Nanobody variants against a Streptomyces PRC-barrel domain protein

The target is a PRC-barrel domain containing protein from Streptomyces, and the sequence used here may represent just one domain of it.

Target sequence: MADDLWSYSPTCGHRSGMDLAGWSVMATDGFVGRVDEHSEEAGDAHLVLDAGAWIFGRLLIPASAVVRCEPEERTIRLGLSRGQVEDAPQHLTETDRADRQYREDVAAYFVAAARARRSAAS

The site combines a hydrophobic loop, A53 to F56, with a second loop running from A88 to L92. Nearby helices contribute G83, Y102 and the acidic residues E86, D87, D96 and D105. The binder was a nanobody of 113 residues, and both chains are numbered sequentially, without an antibody numbering scheme.

Starting nanobody: QVQLQESGGGLVQAGGSLRLSCAASGNIDDINNMGWYRQAPGKEREFVAAIFGTGYTLYADSVKGRFTISRDNAKNTVYLQMNSLKPEDTAVYYCASGSKEYWGQGTQVTVSS

Co-folded model of the target and the binder:
């Protein structure tokens, strides 16, 4: 299985040990929320996005969705539109976030989104 | 450009059941996630349940085990099966898209004790 969904791209500018909490998160077409929590654990790197009141709950964003970290602006840029972000499966609590089915659905969603982006770019 | 229409509300005795429907029409290709909110008099609108394009479902703790959200893709309709209803479930129930850009007009659910 070669798909490295839960790892930061080597070109996005993420460095081990960065504290991303509270950073702004930008989709391709605008602001979508702030980093609530994050992890760089091997094989499980991700952001938890607090999108405020415009979506149902919080989002688990695999690290591979990050296209750029901008430390001076304290901003994370995603390779997704706002619509794609809101289409991802959401969770309300830490227990919900840890649920295996939820994580499988998140993984499937972002794998499909990455394929669609690569196909459109060709 | 998207319209959401709720139905199925009404008056029911405590312990009873209702099934709400939310039919979506218009340019629905952009609508993959749907949810239900409710608002009781004098309270803020609160999340109830959501269903995502992947099939994943999410529930507020206050309704887990009693409410079930489901979708019929052929009819572009999302359902909320509400069982073991309590007077505290009395509210106007609203269907919404995942972005909360599109909302239905609401359907009243009243649970008498």

All structures and binding changes described here came from a model's predictions of each complex, and none was measured. Each variant was built on the best design up to that point, called the template, and compared with it.

1. N32L+G35N made the nanobody far less likely to bind, by the model. In the starting design, N32 of CDR1 lay against target D87 and hydrogen bonded to it, while binder G35 had no consistent contact. The variant could not be placed on the target with confidence. Leucine cannot hydrogen bond to a carboxylate, and asparagine at 35 may have crowded the nanobody's own fold, so either substitution could have been responsible. Both were dropped.

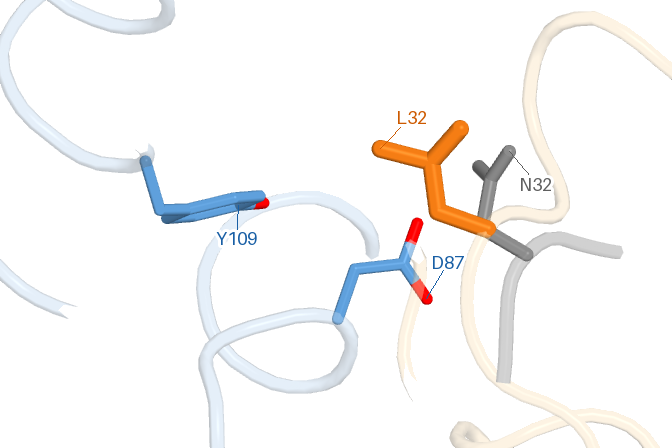
N32L near target D87 and Y109, with the old side chain in gray, the new one in orange and target residues in blue. Throughout, dashed lines are the polar contacts of just the one model drawn; the text counts only contacts that most of the models share.

2. L58V weakened predicted binding. The CDR2 leucine had rested against target H91 and L92, and with valine the model found no reliable arrangement of the complex. Valine is also hydrophobic, but it is shorter and branches closer to the backbone, so it may have fitted this loop less well. Leucine stayed.

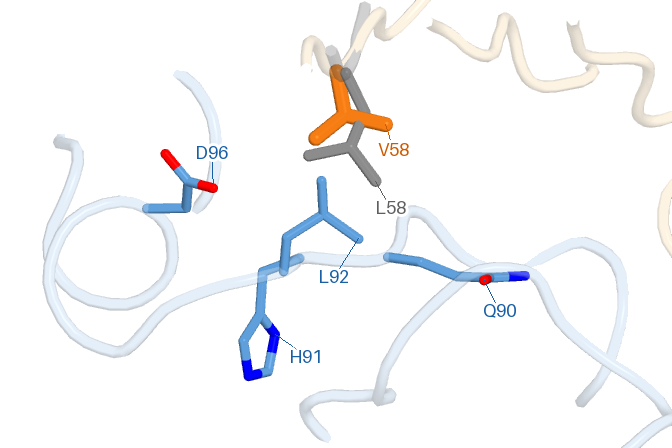
L58V with target Q90, H91, L92 and D96.

3. With G53R+S97R, predicted binding was stronger. Binder G53 in CDR2 had made no lasting contact, whereas R53 lay along target D87 and formed a salt bridge with it. Position 97 in CDR3 stayed out of regular contact as either residue. The pose shifted: binder F52 and T54 came against D87, and binder Y56 gained a hydrogen bond to the backbone of target Q90. In exchange, binder N32, T54 and Y56 lost their packing against target D87, P89 and Y102, respectively. A positive charge beside an exposed aspartate is the likeliest explanation for the gain, although R53 was not tested alone. This variant became the template.

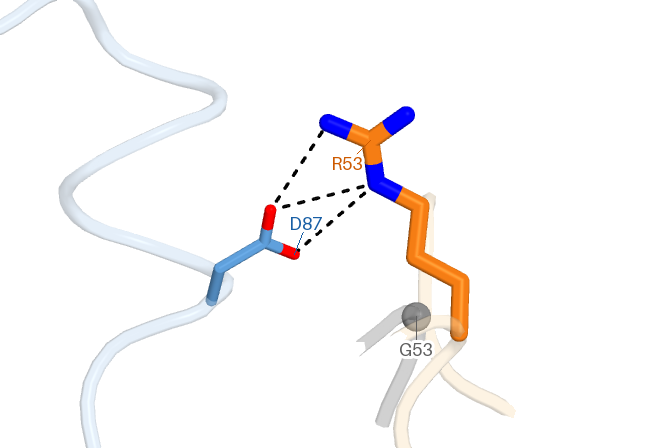
G53R beside target D87, with the old binder superimposed on the new pose.

4. N33D was predicted to be very harmful. Binder N33 in CDR1 had hydrogen bonded to the backbone of target E86, and the aspartate variant had no dependable pose. The two side chains are nearly the same shape, which points to chemistry as the cause. Aspartate lacks the amide that can donate a hydrogen bond to a backbone carbonyl, and it would bring a negative charge close to target E86 and D87. The template kept N33.

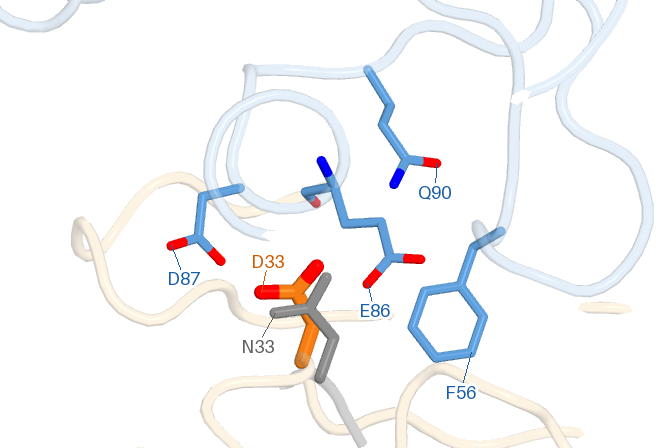
N33D among target F56, E86, D87 and Q90.

5. N32R+T57L+K100S was more likely to bind, by the model. Binder N32 had simply leaned on target E86, and arginine turned that contact into a salt bridge. In CDR3, K100 had made a backbone-to-backbone hydrogen bond with target A53, and S100 still bonded to the A53 backbone. Position 57 in CDR2 did not engage the target before or after. Elsewhere, binder N33 and F52 gained contact with target F56 and framework K64 formed a salt bridge with target D96, while binder E101 left target A53. A second arginine facing the acidic helix plausibly helped, but its share could not be separated from the others. All three substitutions were carried forward.

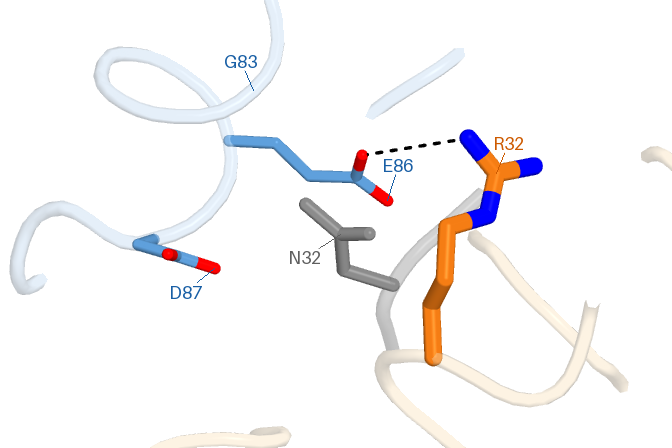
N32R with target G83, E86 and D87.

6. Predicted binding was much weaker for F52H+L58Y. Both CDR2 positions had been well engaged, F52 with target F56, D87 and Q90, and L58 with target Q90 and L92. The model could not settle on a credible complex for the variant. Histidine is smaller and more polar than phenylalanine, and tyrosine is bulkier than leucine, so either could have spoiled a close fit. The template was unchanged.

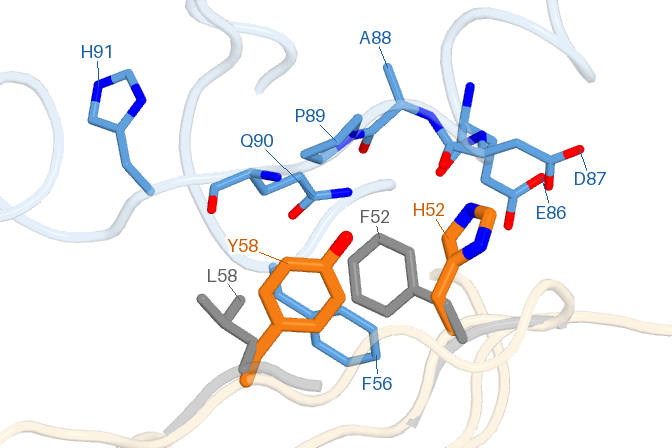
F52H+L58Y, with the variant superimposed on the earlier design's pose, near target F56, E86, D87, A88, P89, Q90 and H91.

7. T54S was predicted to be harmful. Binder T54 in CDR2 had sat against target D87, which serine, lacking the methyl group, only grazed. Binder R32 gained a salt bridge with D87, but binder N33 lost contact with target F56. The smaller side chain probably gave a looser fit, and the added salt bridge evidently did not make up for the losses. Threonine was retained.

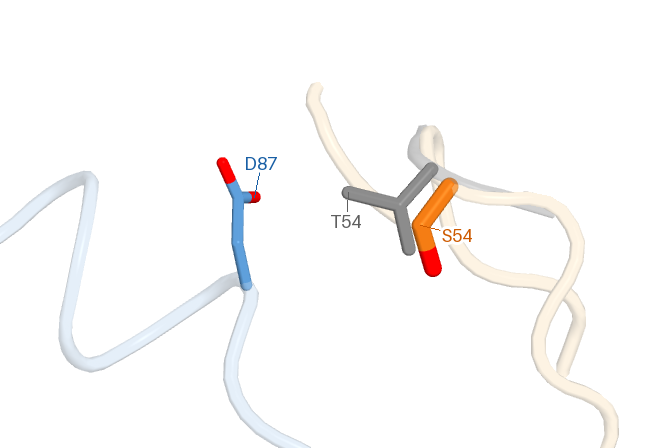
T54S beside target D87.

8. D29S strengthened predicted binding. Neither residue at this CDR1 position had a persistent contact with the target. The contacts changed at nearby binder R32, which now lay against target G83, hydrogen bonded to its backbone and formed a salt bridge with target D87. Removing a negative charge may have eased repulsion from the acidic site, or allowed CDR1 to present its arginine better. Because this was a single substitution, it showed that a residue outside the interface could improve the prediction. It joined the template.

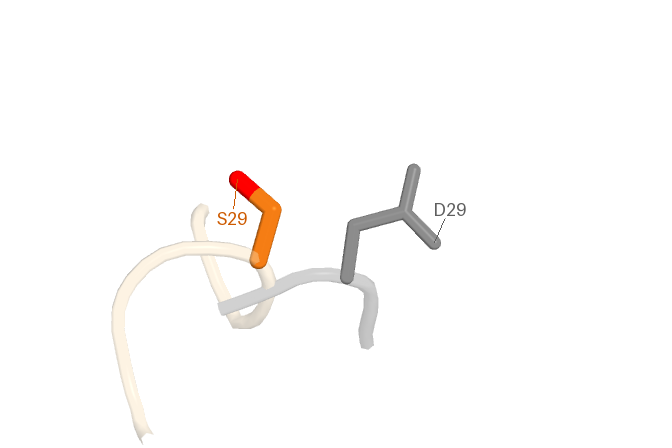
D29S, with no target residue close enough to be drawn.

9. R97E+G98W left the nanobody much less likely to bind, by the model. In CDR3, R97 had by now been brushing target F56, and G98 had lightly touched target W54, I55 and F56. Tryptophan packed against all of those and Q90 as well, but E97 had no regular contact, and binder F52 lost target D87. The added hydrophobic contact therefore did not bring a better prediction. The large ring may have disturbed the neighbouring fit, or the charge reversal may have been unfavorable near an acidic surface. Neither substitution was kept.

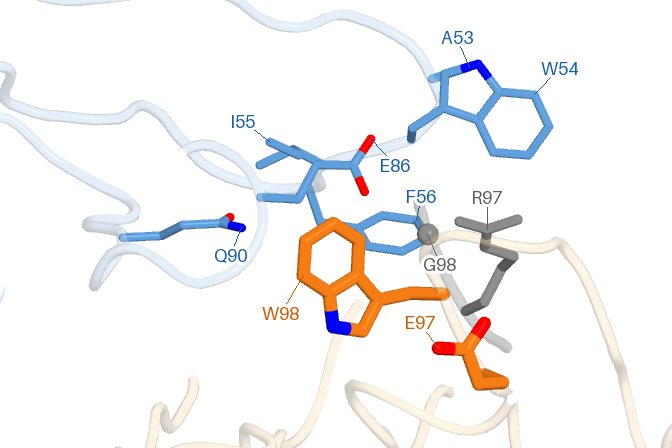
R97E+G98W with target A53, W54, I55, F56, E86 and Q90.

10. I28T+R97S was predicted to be helpful. Position 28 in CDR1 stayed clear of the target, and S97 skimmed target F56 just as arginine had, so the contacts did not explain the improvement. The variant did restore the starting serine at 97, suggesting that this arginine was dispensable and that the gain in variant 3 owed more to R53. Both substitutions went into the template.

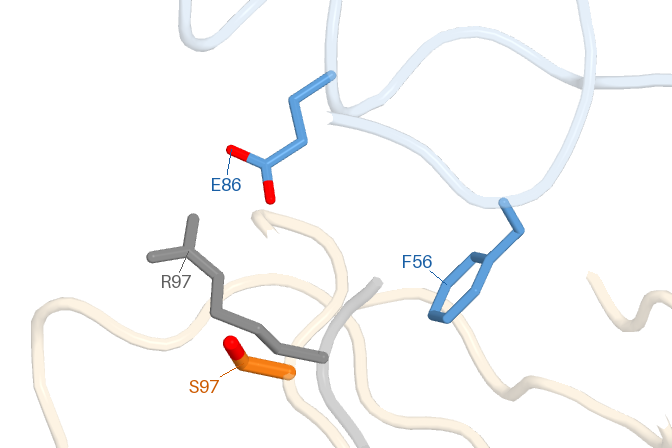
R97S near target F56 and E86.

11. T54V gave weaker predicted binding. Valine has almost the shape of threonine and kept the contact with target D87, so no lost contact accounted for the result. One inference is that a wholly nonpolar side chain sits less comfortably beside a carboxylate. Taken with T54S, this suggested that binder position 54 benefited from both the methyl and the hydroxyl of threonine, which remained in place.

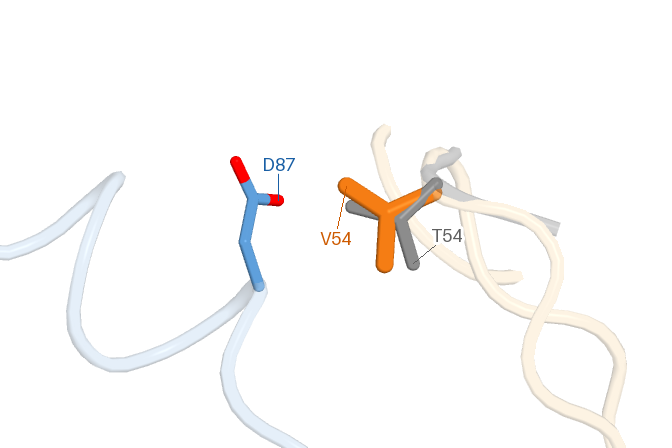
T54V beside target D87.

12. By the model, R32N+E101G was less likely to bind. Binder R32 had lain along target G83 and E86, with a hydrogen bond to the G83 backbone and a salt bridge to D87. Asparagine offered only a hydrogen bond to E86. Position 101 in CDR3 had no stable contact in either form, but its neighbours rearranged: binder S99 reached target W54 and hydrogen bonded to E86, while binder S100 lost its bond to the target A53 backbone. The result supported the value of arginine's length and charge at 32, although the glycine may also have unsettled CDR3. The variant was set aside.

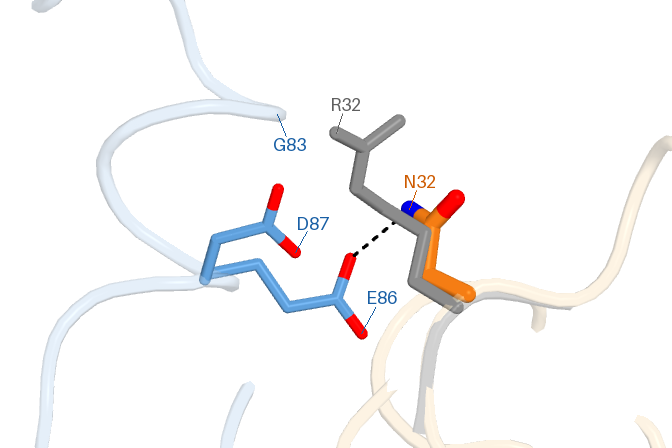
R32N with target G83, E86 and D87.

13. Predicted binding weakened with S97F+S99W. The two CDR3 serines had made only glancing contact, S97 with target F56 and S99 with target A53, W54 and E86. W99 hydrogen bonded to E86, but F97 found no consistent partner. Neither ring settled against the target's hydrophobic loop, so their bulk may have been hard to accommodate for little return. Both serines stayed.

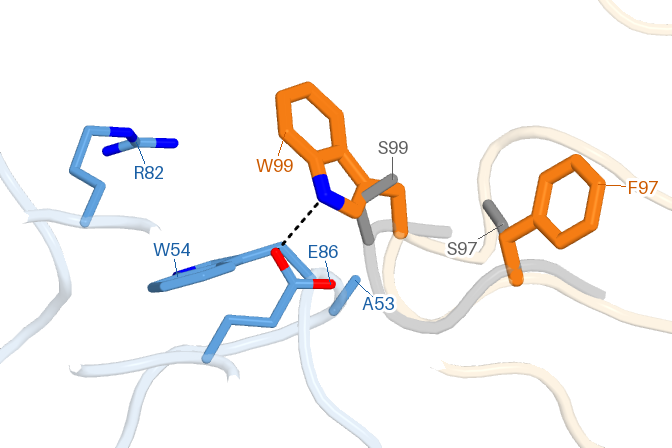
S97F+S99W with target A53, W54, R82 and E86.

14. Y56I+S99H was predicted to be strongly harmful. Binder Y56 in CDR2 had packed against target P89 and D105 and hydrogen bonded to the Q90 backbone. Isoleucine lost that bond and only brushed target D87 and P89. H99 remained peripheral, lightly touching target A53 and W54, and binder N33 and F52 both lost contact with target F56. Tyrosine offers a flat ring that suits packing against proline, so its removal was the more likely cause, though the histidine could have contributed. The template stood.

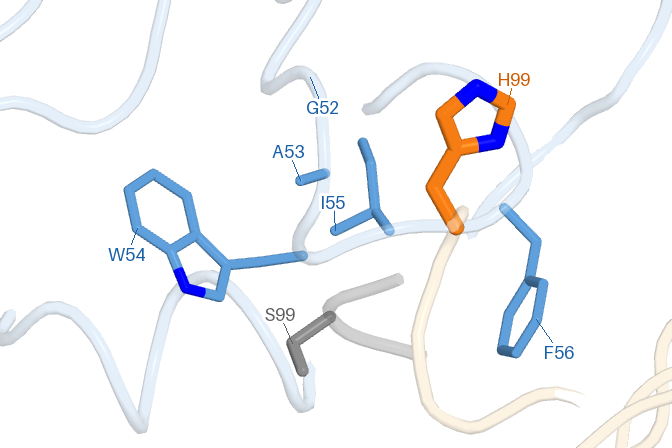
S99H near target G52, A53, W54, I55 and F56, with the old binder superimposed on the new pose.

15. F52M sharply weakened predicted binding. Methionine preserved the contacts of this CDR2 position with target F56 and Q90 but not with D87, and binder Y56 lost its hydrogen bond to the Q90 backbone. Hydrophobicity alone was apparently insufficient. The broad, rigid phenyl ring probably filled this space and supported neighbouring contacts in a way a flexible chain could not. Histidine had also fared badly here, albeit alongside L58Y. Phenylalanine was kept.

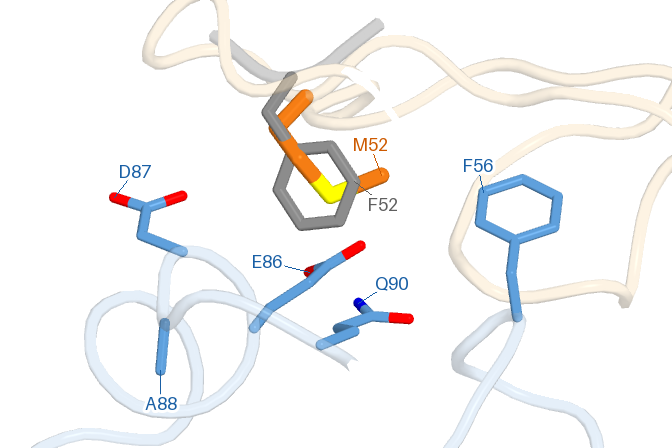
F52M among target F56, E86, D87, A88 and Q90.

16. Y56P made binding far less likely, by the model. Proline kept none of the binder tyrosine's contacts with target P89, Q90 and D105. It has little reach, cannot donate a hydrogen bond and may also have distorted CDR2. This single substitution strengthened the inference from variant 14 that the tyrosine mattered, and it was not adopted.

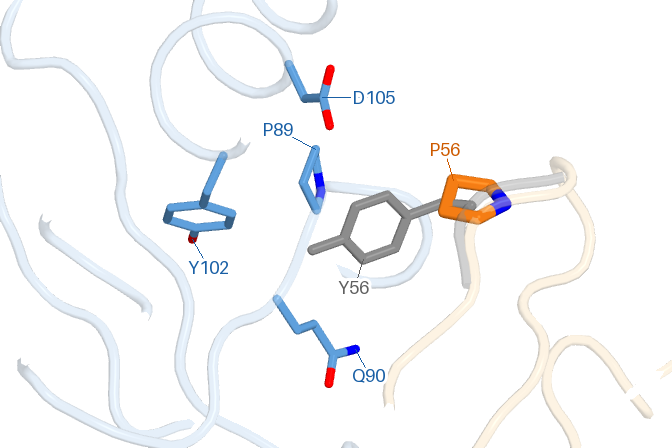
Y56P with target P89, Q90, Y102 and D105.

The best design overall was variant 10, which differed from the starting nanobody by I28T+D29S+N32R+G53R+T57L+K100S. Its predicted binding was far stronger than that of the start, and its interface was modelled with confidence.

Final nanobody: QVQLQESGGGLVQAGGSLRLSCAASGNTSDIRNMGWYRQAPGKEREFVAAIFRTGYLLYADSVKGRFTISRDNAKNTVYLQMNSLKPEDTAVYYCASGSSEYWGQGTQVTVSS

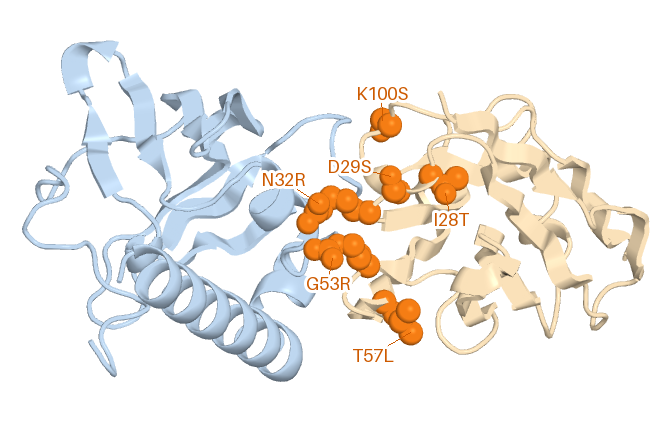
The whole final complex, with the target in pale blue, the binder in pale orange and the side chains that differ from the start as orange spheres.

For this target, the predictions favor long, positively charged side chains facing the acidic helix. Binder R32 and R53 both formed salt bridges with target D87, and R32 also reached G83 and E86. Around them, the model preferred a neutral amide at binder 33 for the target E86 backbone, threonine at 54 against D87, and serine over aspartate at 29.

The predictions also favor a closely fitted aromatic and hydrophobic surface beside those charges. Binder F52 bridged target F56, D87 and Q90, binder Y56 met P89, D105 and the Q90 backbone, and binder L58 covered Q90 and L92. Binder Y37, F47 and A50 also surrounded target F56, and binder K64 paired with target D96, but none of these was varied. Binder D61 left a like charge near D96, at an untested cost.

In CDR3, the favored design kept small residues from 97 to 100, with S100 bonding to the target A53 backbone, although the bulky alternatives were only tried in pairs. The predictions argue against adding acidic residues near the site, enlarging those CDR3 side chains, or replacing binder N33, F52, T54, Y56 or L58, where even the conservative substitutions tried weakened predicted binding.